# Mutations in a minibinder against a Fes1 domain protein, round by round

The target is the nucleotide exchange factor Fes1 domain-containing protein from Leotiomycetes.

Target sequence: MKDSMSAILSTDPEMTMEARMVAFDNFEQLIENLDNANLMEPLKLWQPLISLLSSEESDLRMMAAWCIGTAVQNNEKSQKMLFSEGGIPPLVDLAISEKETREVRRKAVYALSSALRNYQEAMNEFVDEMKDKGQKNFGIVDAGDMDAVDGIINGMREEASKSA

Starting binder sequence: MRTPRDVLDEILRPERPAIFADEEDESPPVAALFPRPPRRLRGLVARYERANYKGMTEQEERRLRFDLRDIIYDDREDIEEVRAREAA

Modelled complex:
């Protein structure tokens, strides 16, 4: 995991985008394993991964959102880390941005779906971020109400799938 | 109570029309989209198996189906885009 992240973040001018994407794909495969996802905290990989949501390369923004979503899927420990490391606001920015590609918006919504379900603190921040950014005012949402959360996520998925 | 593997096996059956038993989703069967289970689906199931050792409650099963649908629909859109580009 650390070696893959170092390659993704490399400033070596000979590091091609293709090589970065191979490293990022390898990182995603590793993070699918729950034990590896739980190593994100002791290896100090949350801030580097979250920082890639602001990368100048859209493919890196997309892969960062993808990896975050995979890491937090049915993983309360990782949901807490994402929230405490400040990952919810940048995910909202990507999900709602008309300037992002459809693929980046879709992966941001994928990540939010996993980040918010059954985790009330992240849901509360998400609702506040959406309201503050001029989006829909959802009011108080119970993160444990899977139908309510599904309604929100499906609405965002529909908006994210629209052409830029 | 069903295991995460039971749910994946059900979804991958050729005759299954929907990811949720209680939905009116007329999407093609998942097996028709993929020649074998995608790596991401197997990874998700393994993650759930570690969290749900003795089978899932109805609420946990429903959460798994939401997560499976997120992956399946995401991969399906990518495949459809590639097919559309190759046809052009």
């Amino acid at each position: 995991m650390k070696d893959s992240m170092s390659a993704i973040l490399s400033t070596d001018p000979e590091m091609t985008m293709e090589a970065r994407m191979v490293a990022f794909d390898n990182f995603e495969q590793l993070i699918e394993n729950l034990d590896n996802a739980n190593l994100m905290e002791p290896l100090k990989l949350w801030q580097p991964l979250i920082s890639l949501l602001s990368s100048e390369e859209s493919d890196l923004r997309m892969m960062a959102a993808w990896c975050i979503g995979t890491a937090v899927q049915n993983n309360e420990k990782s949901q807490k880390m994402l929230f405490s490391e400040g990952g919810i606001p940048p995910l909202v920015d990507l999900a709602i941005s008309e300037k992002e590609t459809r693929e980046v918006r879709r992966k941001a919504v994928y990540a939010l779906s996993s980040a918010l379900r059954n985790y009330q603190e992240a849901m509360n921040e998400f609702v506040d971020e959406m309201k503050d950014k001029g989006q829909k005012n959802f009011g108080i949402v119970d993160a444990g109400d899977m139908d309510a959360v599904d309604g929100i996520i499906n609405g965002m998925r529909e908006e994210a799938s629209k052409s830029a | 109570m069903r295991t995460p593997r039971d749910v994946l096996d059900e979804i991958l059956r050729p005759e299954r029309p929907a990811i949720f038993a209680d939905e009116e989703d007329e999407s093609p069967p998942v097996a028709a989209l993929f020649p074998r289970p995608p790596r991401r689906l197997r990874g998700l199931v393994a993650r759930y198996e570690r969290a749900n050792y003795k089978g899932m409650t109805e609420q946990e099963e429903r959460r798994l189906r939401f997560d499976l649908r997120d992956i399946i629909y995401d991969d399906r859109e990518d495949i459809e885009e590639v097919r559309a580009r190759e046809a052009a």

Every structure and every change in binding described here was computed, not measured at the bench.

## Round 1: Y48F

I'd call Y48F a predicted loser for binding the target. Position 48 is in the binder's helix 2, and the mutation removed only the tyrosine's hydroxyl, leaving the aromatic ring. The model had no reliable placement for the starting binder on the target, and it found none for the mutant either. There were no trustworthy contacts to compare, so the result stands without a structural explanation. Y48 stayed in the parent sequence.

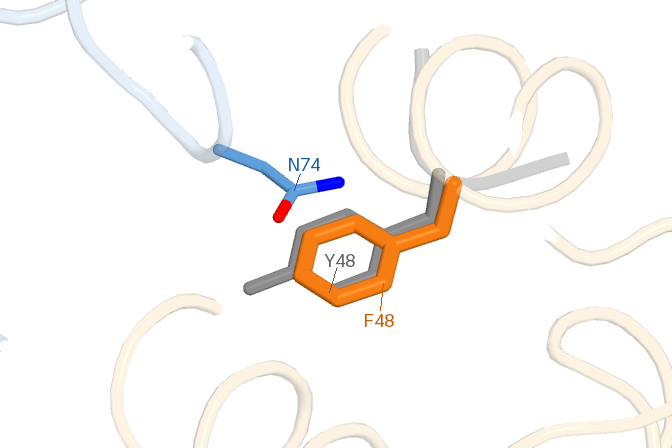
Close-up of Y48F, with the old side chain in gray, the new one in orange and target residue N74 in blue. These views use one predicted model apiece and draw its polar contacts as dashes; the discussion ignores those that don't recur across predictions.

## Round 2: L44F + E77R

There is reason to expect that L44F + E77R makes binding to the target weaker, going by the prediction. L44F put a bulkier, aromatic side chain in helix 2, while E77R reversed a charge in helix 3. Neither the parent sequence nor the double mutant had a dependable pose, so I can't say which contacts changed. Nor can the loss be assigned to one mutation, since they were tried together. Both were dropped.

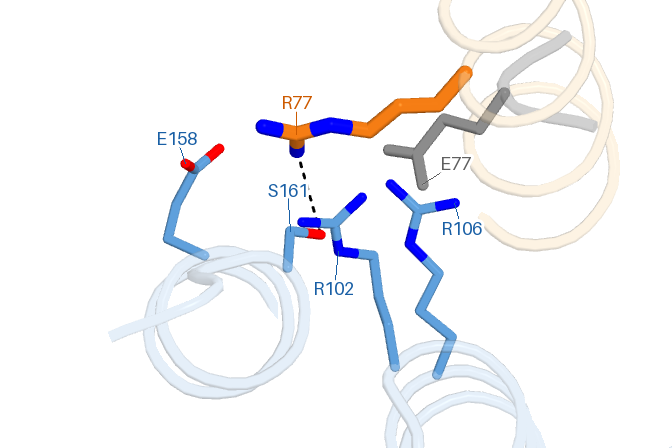
Close-up of E77R, with target residues R102, R106, E158 and S161.

## Round 3: R62T + R63H

The predicted outcome of R62T + R63H for engagement of the target was no change. Both positions are in helix 3, and both mutations gave up an arginine. This time the mutant did get a usable pose: H63 packed against the target's R117, while T62 had no lasting contact with the target. The parent sequence still had no reliable pose, so there was no "before" to set against this. With no predicted gain, neither mutation was kept.

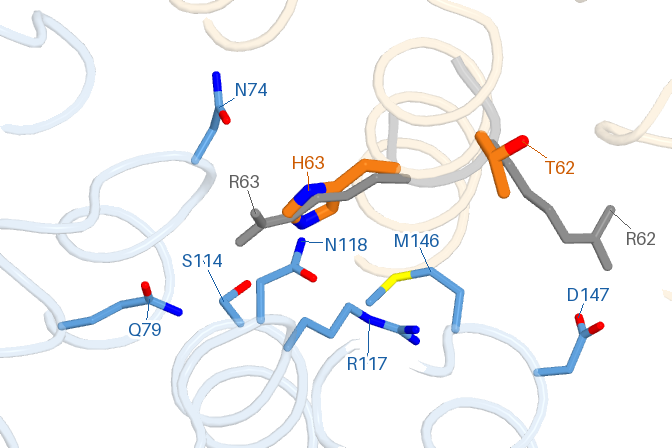
Close-up of R62T and R63H, with target residues N74, Q79, S114, R117, N118, M146 and D147.

## Round 4: F66S

I'd call F66S neutral for binding the target, as predicted. The mutation replaced a large aromatic side chain in helix 3 with a small polar one. In the mutant's model, S66 rested against the target's R117 and hydrogen-bonded to D150. Those are sensible partners for a serine, but the old phenylalanine had no trustworthy contacts for comparison. The parent sequence kept F66.

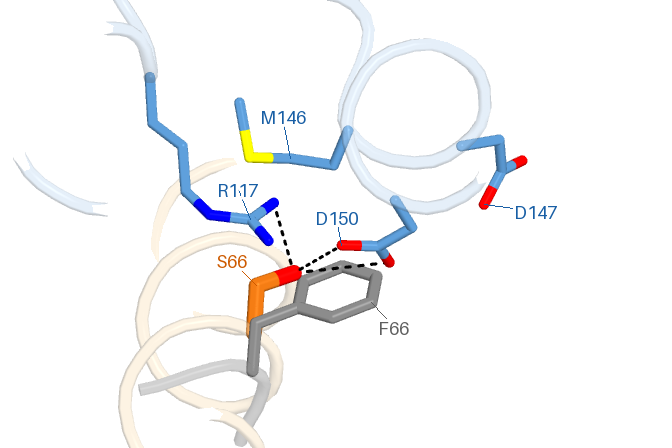
Close-up of F66S, with target residues R117, M146, D147 and D150.

## Round 5: Y48R

There is reason to expect that Y48R makes binding to the target weaker, again by prediction only. This was a second try at position 48, now trading the aromatic ring for a long, positively charged side chain. Neither version had a pose worth trusting, so the contacts don't explain the drop. Y48 stayed.

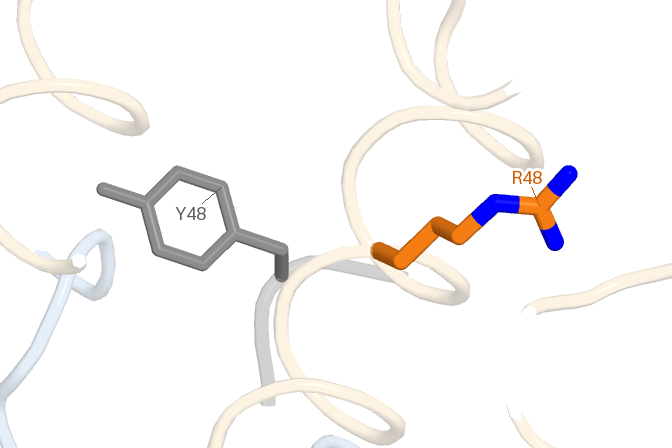
Close-up of Y48R, with the old binder laid onto the new pose and no target residue close enough to be drawn.

## Round 6: R39E + E81H

The predicted outcome of R39E + E81H for engagement of the target was a loss. R39E turned a positive side chain in helix 2 negative, and E81H took a negative one out of helix 3. The model couldn't place either binder reliably, so the contacts offer no reason. The two mutations came as a pair, and the loss can't be divided between them. The parent sequence was unchanged.

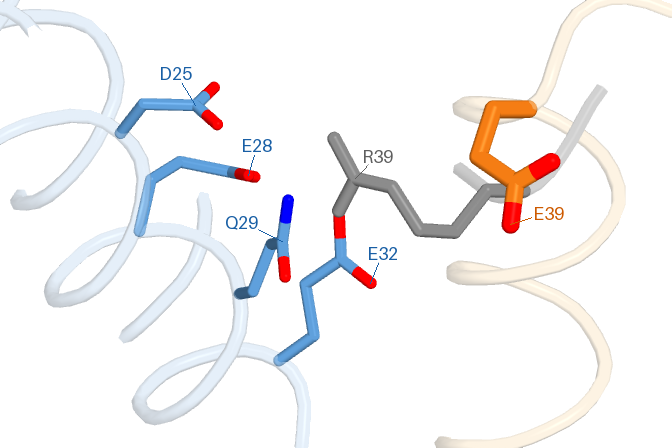
Close-up of R39E, with target residues D25, E28, Q29 and E32.

## Round 7: R39H + D74Y

I'd call R39H + D74Y neutral for binding the target, on the model's estimate. R39H returned to the position in helix 2 from the previous round, this time with a histidine. D74Y swapped a small acid in helix 3 for a large aromatic. With no firm pose before or after, a tie could mean that neither mutation mattered or that two effects cancelled. Neither was carried forward.

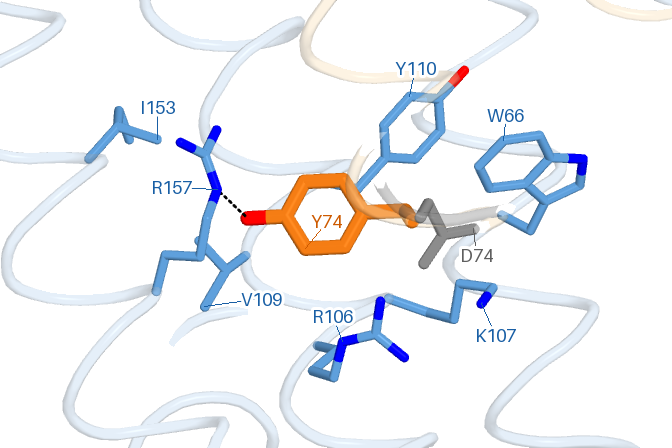
Close-up of D74Y, with target residues W66, R106, K107, V109, Y110, I153 and R157.

## Round 8: Y48T + D70Y

There is reason to expect that Y48T + D70Y makes binding to the target weaker, according to the prediction. Y48T removed the aromatic ring from helix 2, and D70Y replaced an acid in helix 3 with a tyrosine. Poses were again unreliable on both sides, so the contacts are silent. This was the third replacement of Y48 to come with a predicted loss, though here D70Y may share the blame. Both mutations were left out.

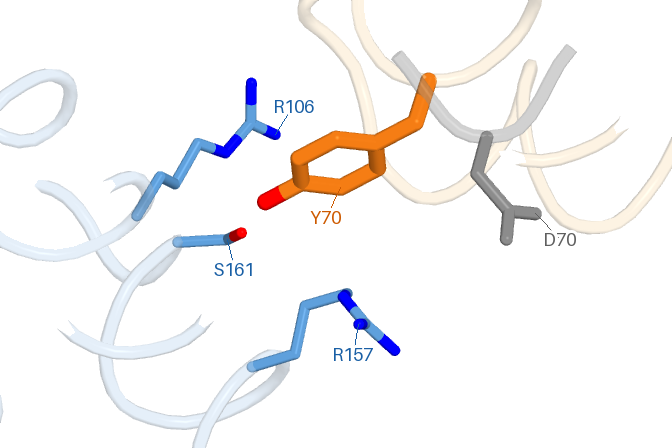
Close-up of D70Y, with the old binder laid onto the new pose and target residues R106, R157 and S161.

## Round 9: R47F

The predicted outcome of R47F for engagement of the target was a loss. The mutation replaced a long, charged side chain in helix 2 with a flat, greasy ring. It was made alone, so the loss does belong to position 47. What the arginine had been doing was still unclear, because neither model gave a trustworthy pose. R47 stayed in the parent sequence.

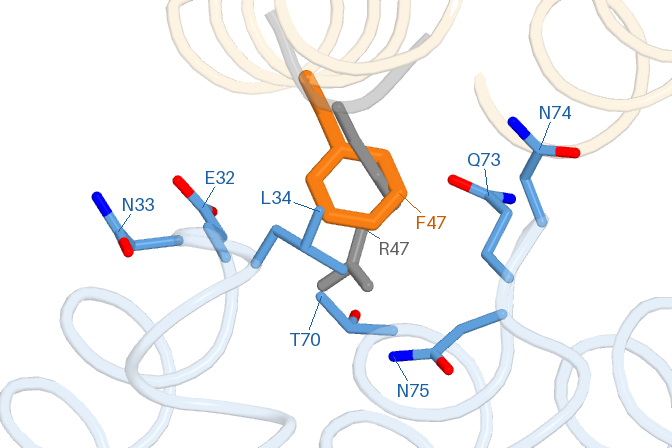
Close-up of R47F, with target residues E32, N33, L34, T70, Q73, N74 and N75.

## Round 10: A51Q + E58P

I'd call A51Q + E58P a predicted winner for binding the target. A51Q lengthened a small side chain in helix 2 and gave it a polar end. E58P placed a proline in helix 3. The new model had a pose that could be relied on. In it, Q51 packed against the target's L34 and hydrogen-bonded to N74, to both its side chain and its backbone. P58 had no steady contact with the target. The glutamine's polar end probably suits N74, but the mutations weren't separated, so E58P could have helped in some way the contacts don't show. Both joined the parent sequence.

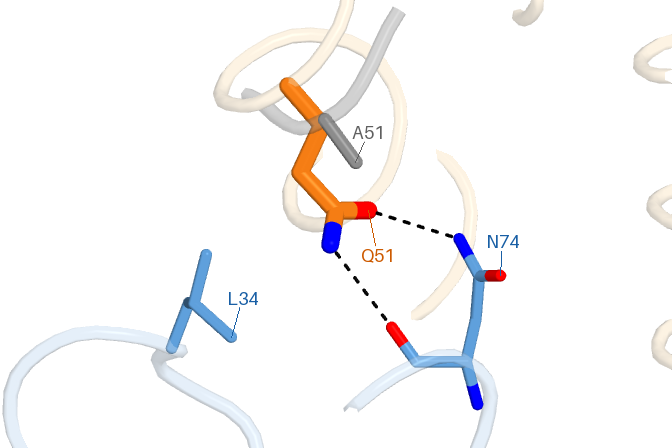
Close-up of A51Q, with target residues L34 and N74.

## Round 11: P37M + R40M

There is reason to expect that P37M + R40M makes binding to the target much weaker, by the model's reckoning. P37 is in the loop before helix 2 and had no steady contact with the target. R40, in helix 2, packed against W66 but also sat near K107, a like charge. Methionine at 40 would have removed that clash, yet the mutant lost its reliable pose altogether. R40 had the visible contacts, so it is the likelier source of the loss, but the pair doesn't prove it. Both mutations were dropped.

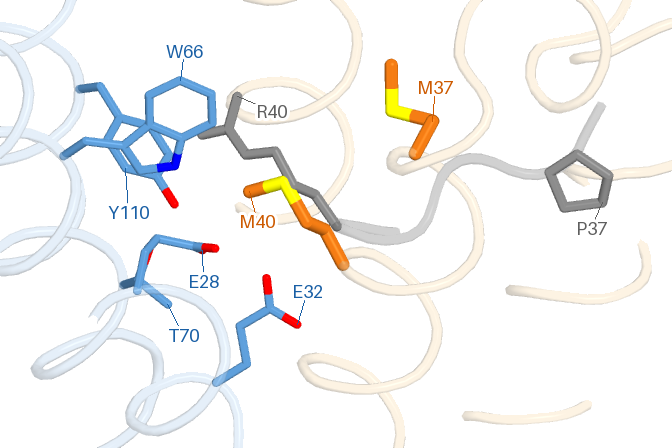
Close-up of P37M and R40M, with target residues E28, E32, W66, T70 and Y110.

## Round 12: Y48F

The predicted outcome of Y48F for engagement of the target was a loss, as it had been in the original background. Now there were poses to compare. Y48 packed against the target's N74, and F48 did too, so the ring's contact survived. The visible losses were elsewhere on the binder: R50 came off L34, D74 came off Y110, and Y73 lost a backbone hydrogen bond to R106. Why removing one hydroxyl should go with those changes isn't clear from the contacts. Y48 stayed.

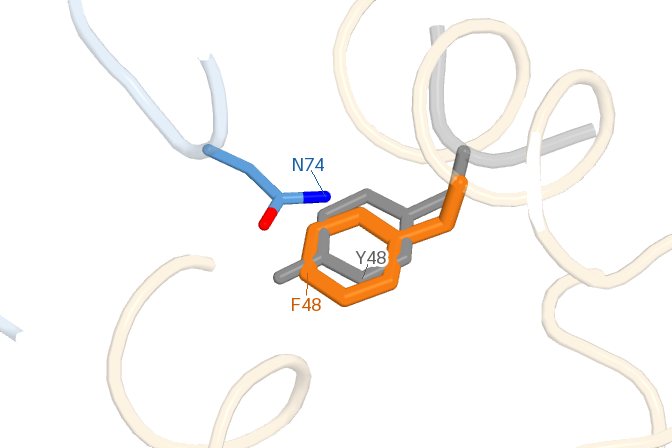
Close-up of Y48F, with target residue N74.

## Round 13: G43A + D75Q

I'd call G43A + D75Q a predicted winner for binding the target. In helix 2, G43 had only grazed E32, while A43 packed against it, probably because the added methyl gave it more surface. In helix 3, D75 had a marginal contact with R106, and Q75 had equally marginal ones with W66 and K107. Nearby, R40 now packed on E32 and T70, hydrogen-bonded to Q73, and was no longer crowded by K107. There were costs as well: D70 lost a salt bridge with R117, and Y73 lost its backbone hydrogen bond to R106. The pair can't be split, but both mutations went into the parent sequence.

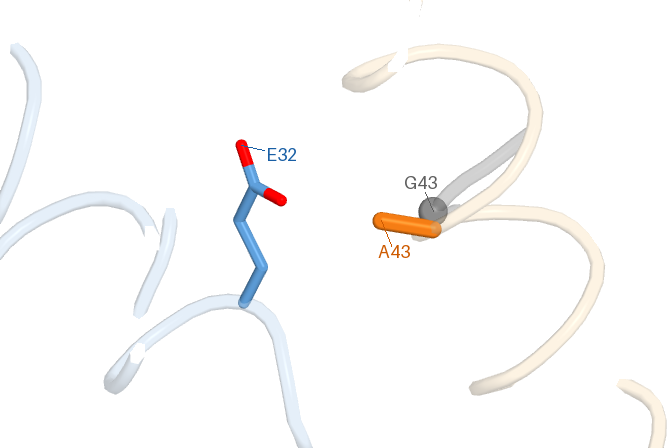
Close-up of G43A, with target residue E32.

## Round 14: R39K + L44F

There is reason to expect that R39K + L44F makes binding to the target much weaker, if the prediction holds. In the parent sequence, R39 formed salt bridges with E28 and E32 and packed against Q29, while L44 packed against Q73. The mutant had no dependable pose. Lysine keeps the positive charge, so charge alone doesn't account for the loss. The extra bulk of phenylalanine at 44 may have been hard to fit, but this pair can't settle it. Neither mutation was kept.

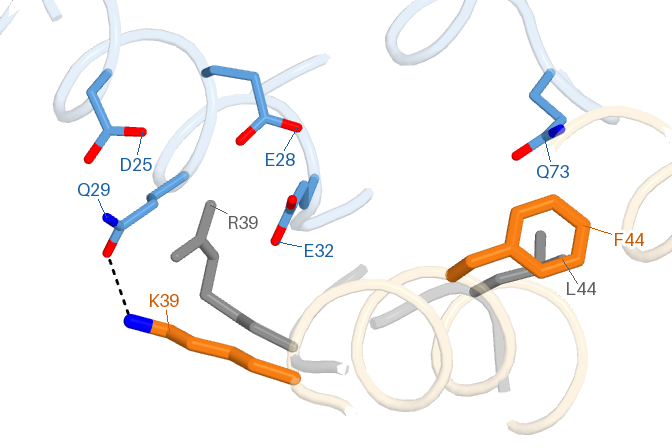
Close-up of R39K and L44F, with target residues D25, E28, Q29, E32 and Q73.

## Round 15: L44Q + R62H

The predicted outcome of L44Q + R62H for engagement of the target was a large loss. L44Q made the side chain that packed on Q73 polar. R62H replaced an arginine in helix 3 that had a salt bridge with D147. The reliable pose disappeared again. Histidine is shorter than arginine and less surely charged, so a weakened link to D147 is a plausible contributor, but L44Q could equally be responsible. L44 and R62 both stayed.

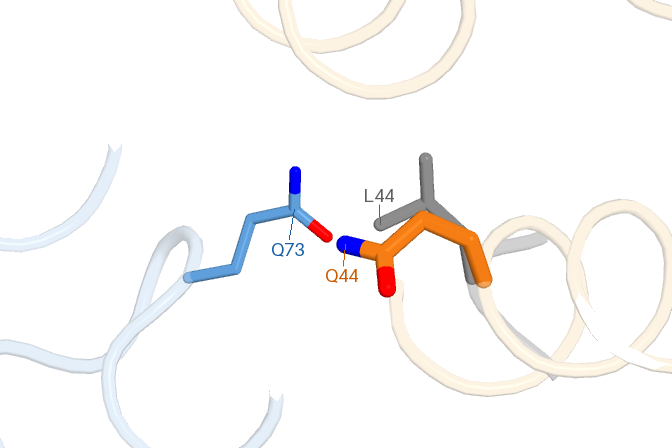
Close-up of L44Q, with target residue Q73.

## Round 16: D67A + D78R

I'd call D67A + D78R a predicted loser for binding the target. Both positions are in helix 3. D67 had packed on Q73 and made a backbone hydrogen bond to it, and A67 kept only a faint touch. D78 had salt bridges with R106 and K107, despite sitting near the like-charged E103. R78 paired with E103 instead, giving up both basic partners. Placing a positive charge beside R106 and K107 probably hurt, though D67A may have contributed. The parent sequence kept both aspartates.

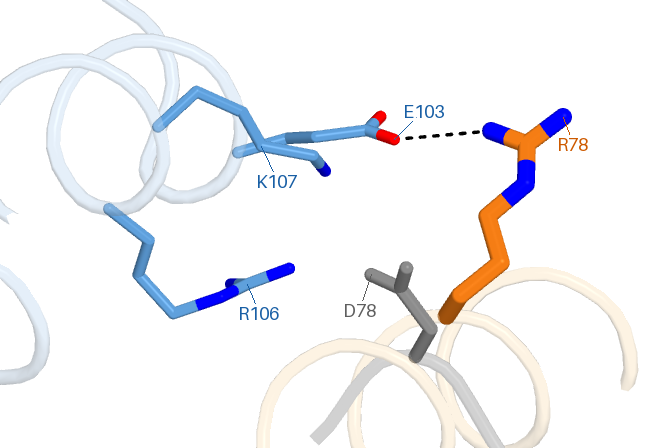
Close-up of D78R, with target residues E103, R106 and K107.

## Round 17: F66S

There is reason to expect that F66S makes binding to the target stronger, at least as modelled. The same mutation had been neutral in the original background. Here F66 had packed on R117, M146 and D150. S66 kept the contact with R117 and gained a hydrogen bond to D150. R62 now formed a salt bridge with D150 and packed on M146, as did R63. In exchange, R40 lost its packing on W66 and T70, and D67 lost its backbone hydrogen bond to Q73. A small polar side chain probably suits this charged patch better than a bulky ring. F66S was carried forward.

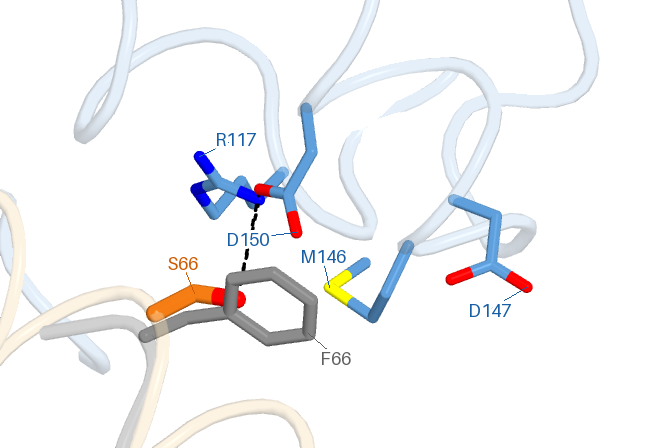
Close-up of F66S, with target residues R117, M146, D147 and D150.

## Round 18: R47E + R62K

The predicted outcome of R47E + R62K for engagement of the target was a large loss. R47 had hydrogen-bonded to the backbone of I31, E32, T70, A71 and Q73 and packed on L34. E47 hydrogen-bonded only to the backbone of L34, with packing on N33 and L34. K62 kept M146 and the salt bridge with D147 but lost the one with D150. Glutamate is shorter than arginine and can't reach as many partners, which probably explains much of the drop, though R62K came along with it. Neither mutation was kept.

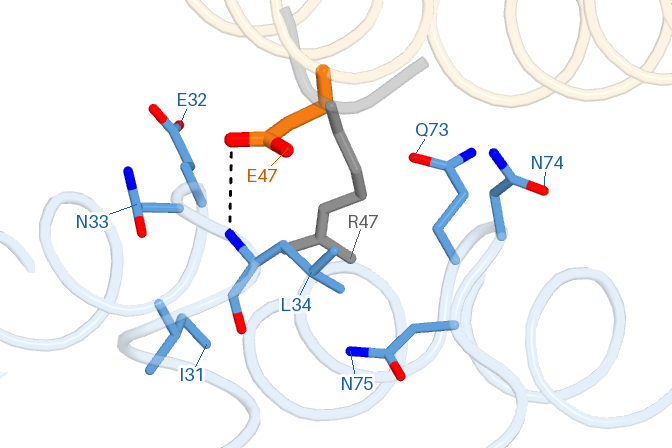
Close-up of R47E, with target residues I31, E32, N33, L34, Q73, N74 and N75.

## The final sequence

The best design overall was the parent sequence as it stood after round 17: the starting binder plus A51Q, E58P, G43A, D75Q and F66S. Its predicted binding was far better than the start's, and its modelled pose was a confident one.

Final binder sequence: MRTPRDVLDEILRPERPAIFADEEDESPPVAALFPRPPRRLRALVARYERQNYKGMTPQEERRLRSDLRDIIYDQREDIEEVRAREAA

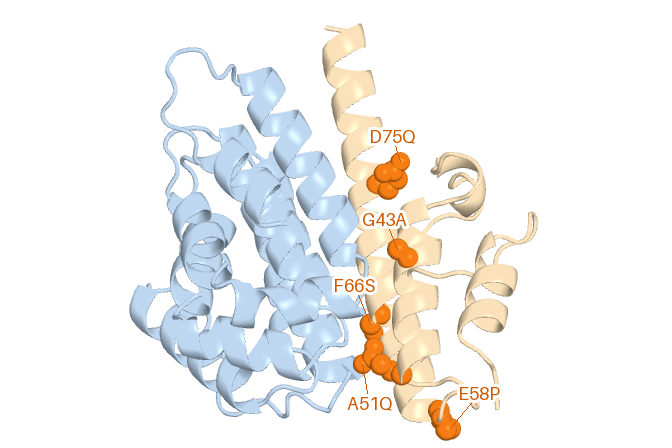
The whole final complex, with the target in pale blue, the binder in pale orange and the side chains that differ from the start as orange spheres.

## What this target wants from a binder

The predictions favor a binder that lays two helices on the target, each matched to a different kind of surface.

On helix 2, the clearest requirement is a long, basic side chain at 47. Arginine there reaches several backbone groups of the target, and phenylalanine alone was predicted to be worse. Position 48 favors tyrosine: losing only its hydroxyl was predicted to hurt in two backgrounds, for reasons the contacts don't show. Leucine at 44 is worth keeping, since every mutant that replaced it was predicted to do worse, always with a second mutation present. Arginines at 39 and 40 suit the acidic E28 and E32 and the polar Q73, although no mutation at either was tested alone. A small alanine at 43 and a polar glutamine at 51 came with predicted gains, again as halves of pairs.

On helix 3, acids at 74, 77, 78 and 81 face the basic R106, with K107 also close to 74 and 78. The predictions lean toward keeping those charges, but D74Y was part of a tie, so 74 may be more forgiving. At 66, a small polar side chain such as serine fits beside R117 and D150, and its benefit appeared only in the improved background. Arginine at 62 pairs with D147 and D150. Replacing it was neutral in one early pair and came with large predicted losses in two later ones.

The things to avoid, as far as the predictions go, are a basic side chain facing R106 and K107, an acidic or greasy one at 47, and any casual swap of Y48.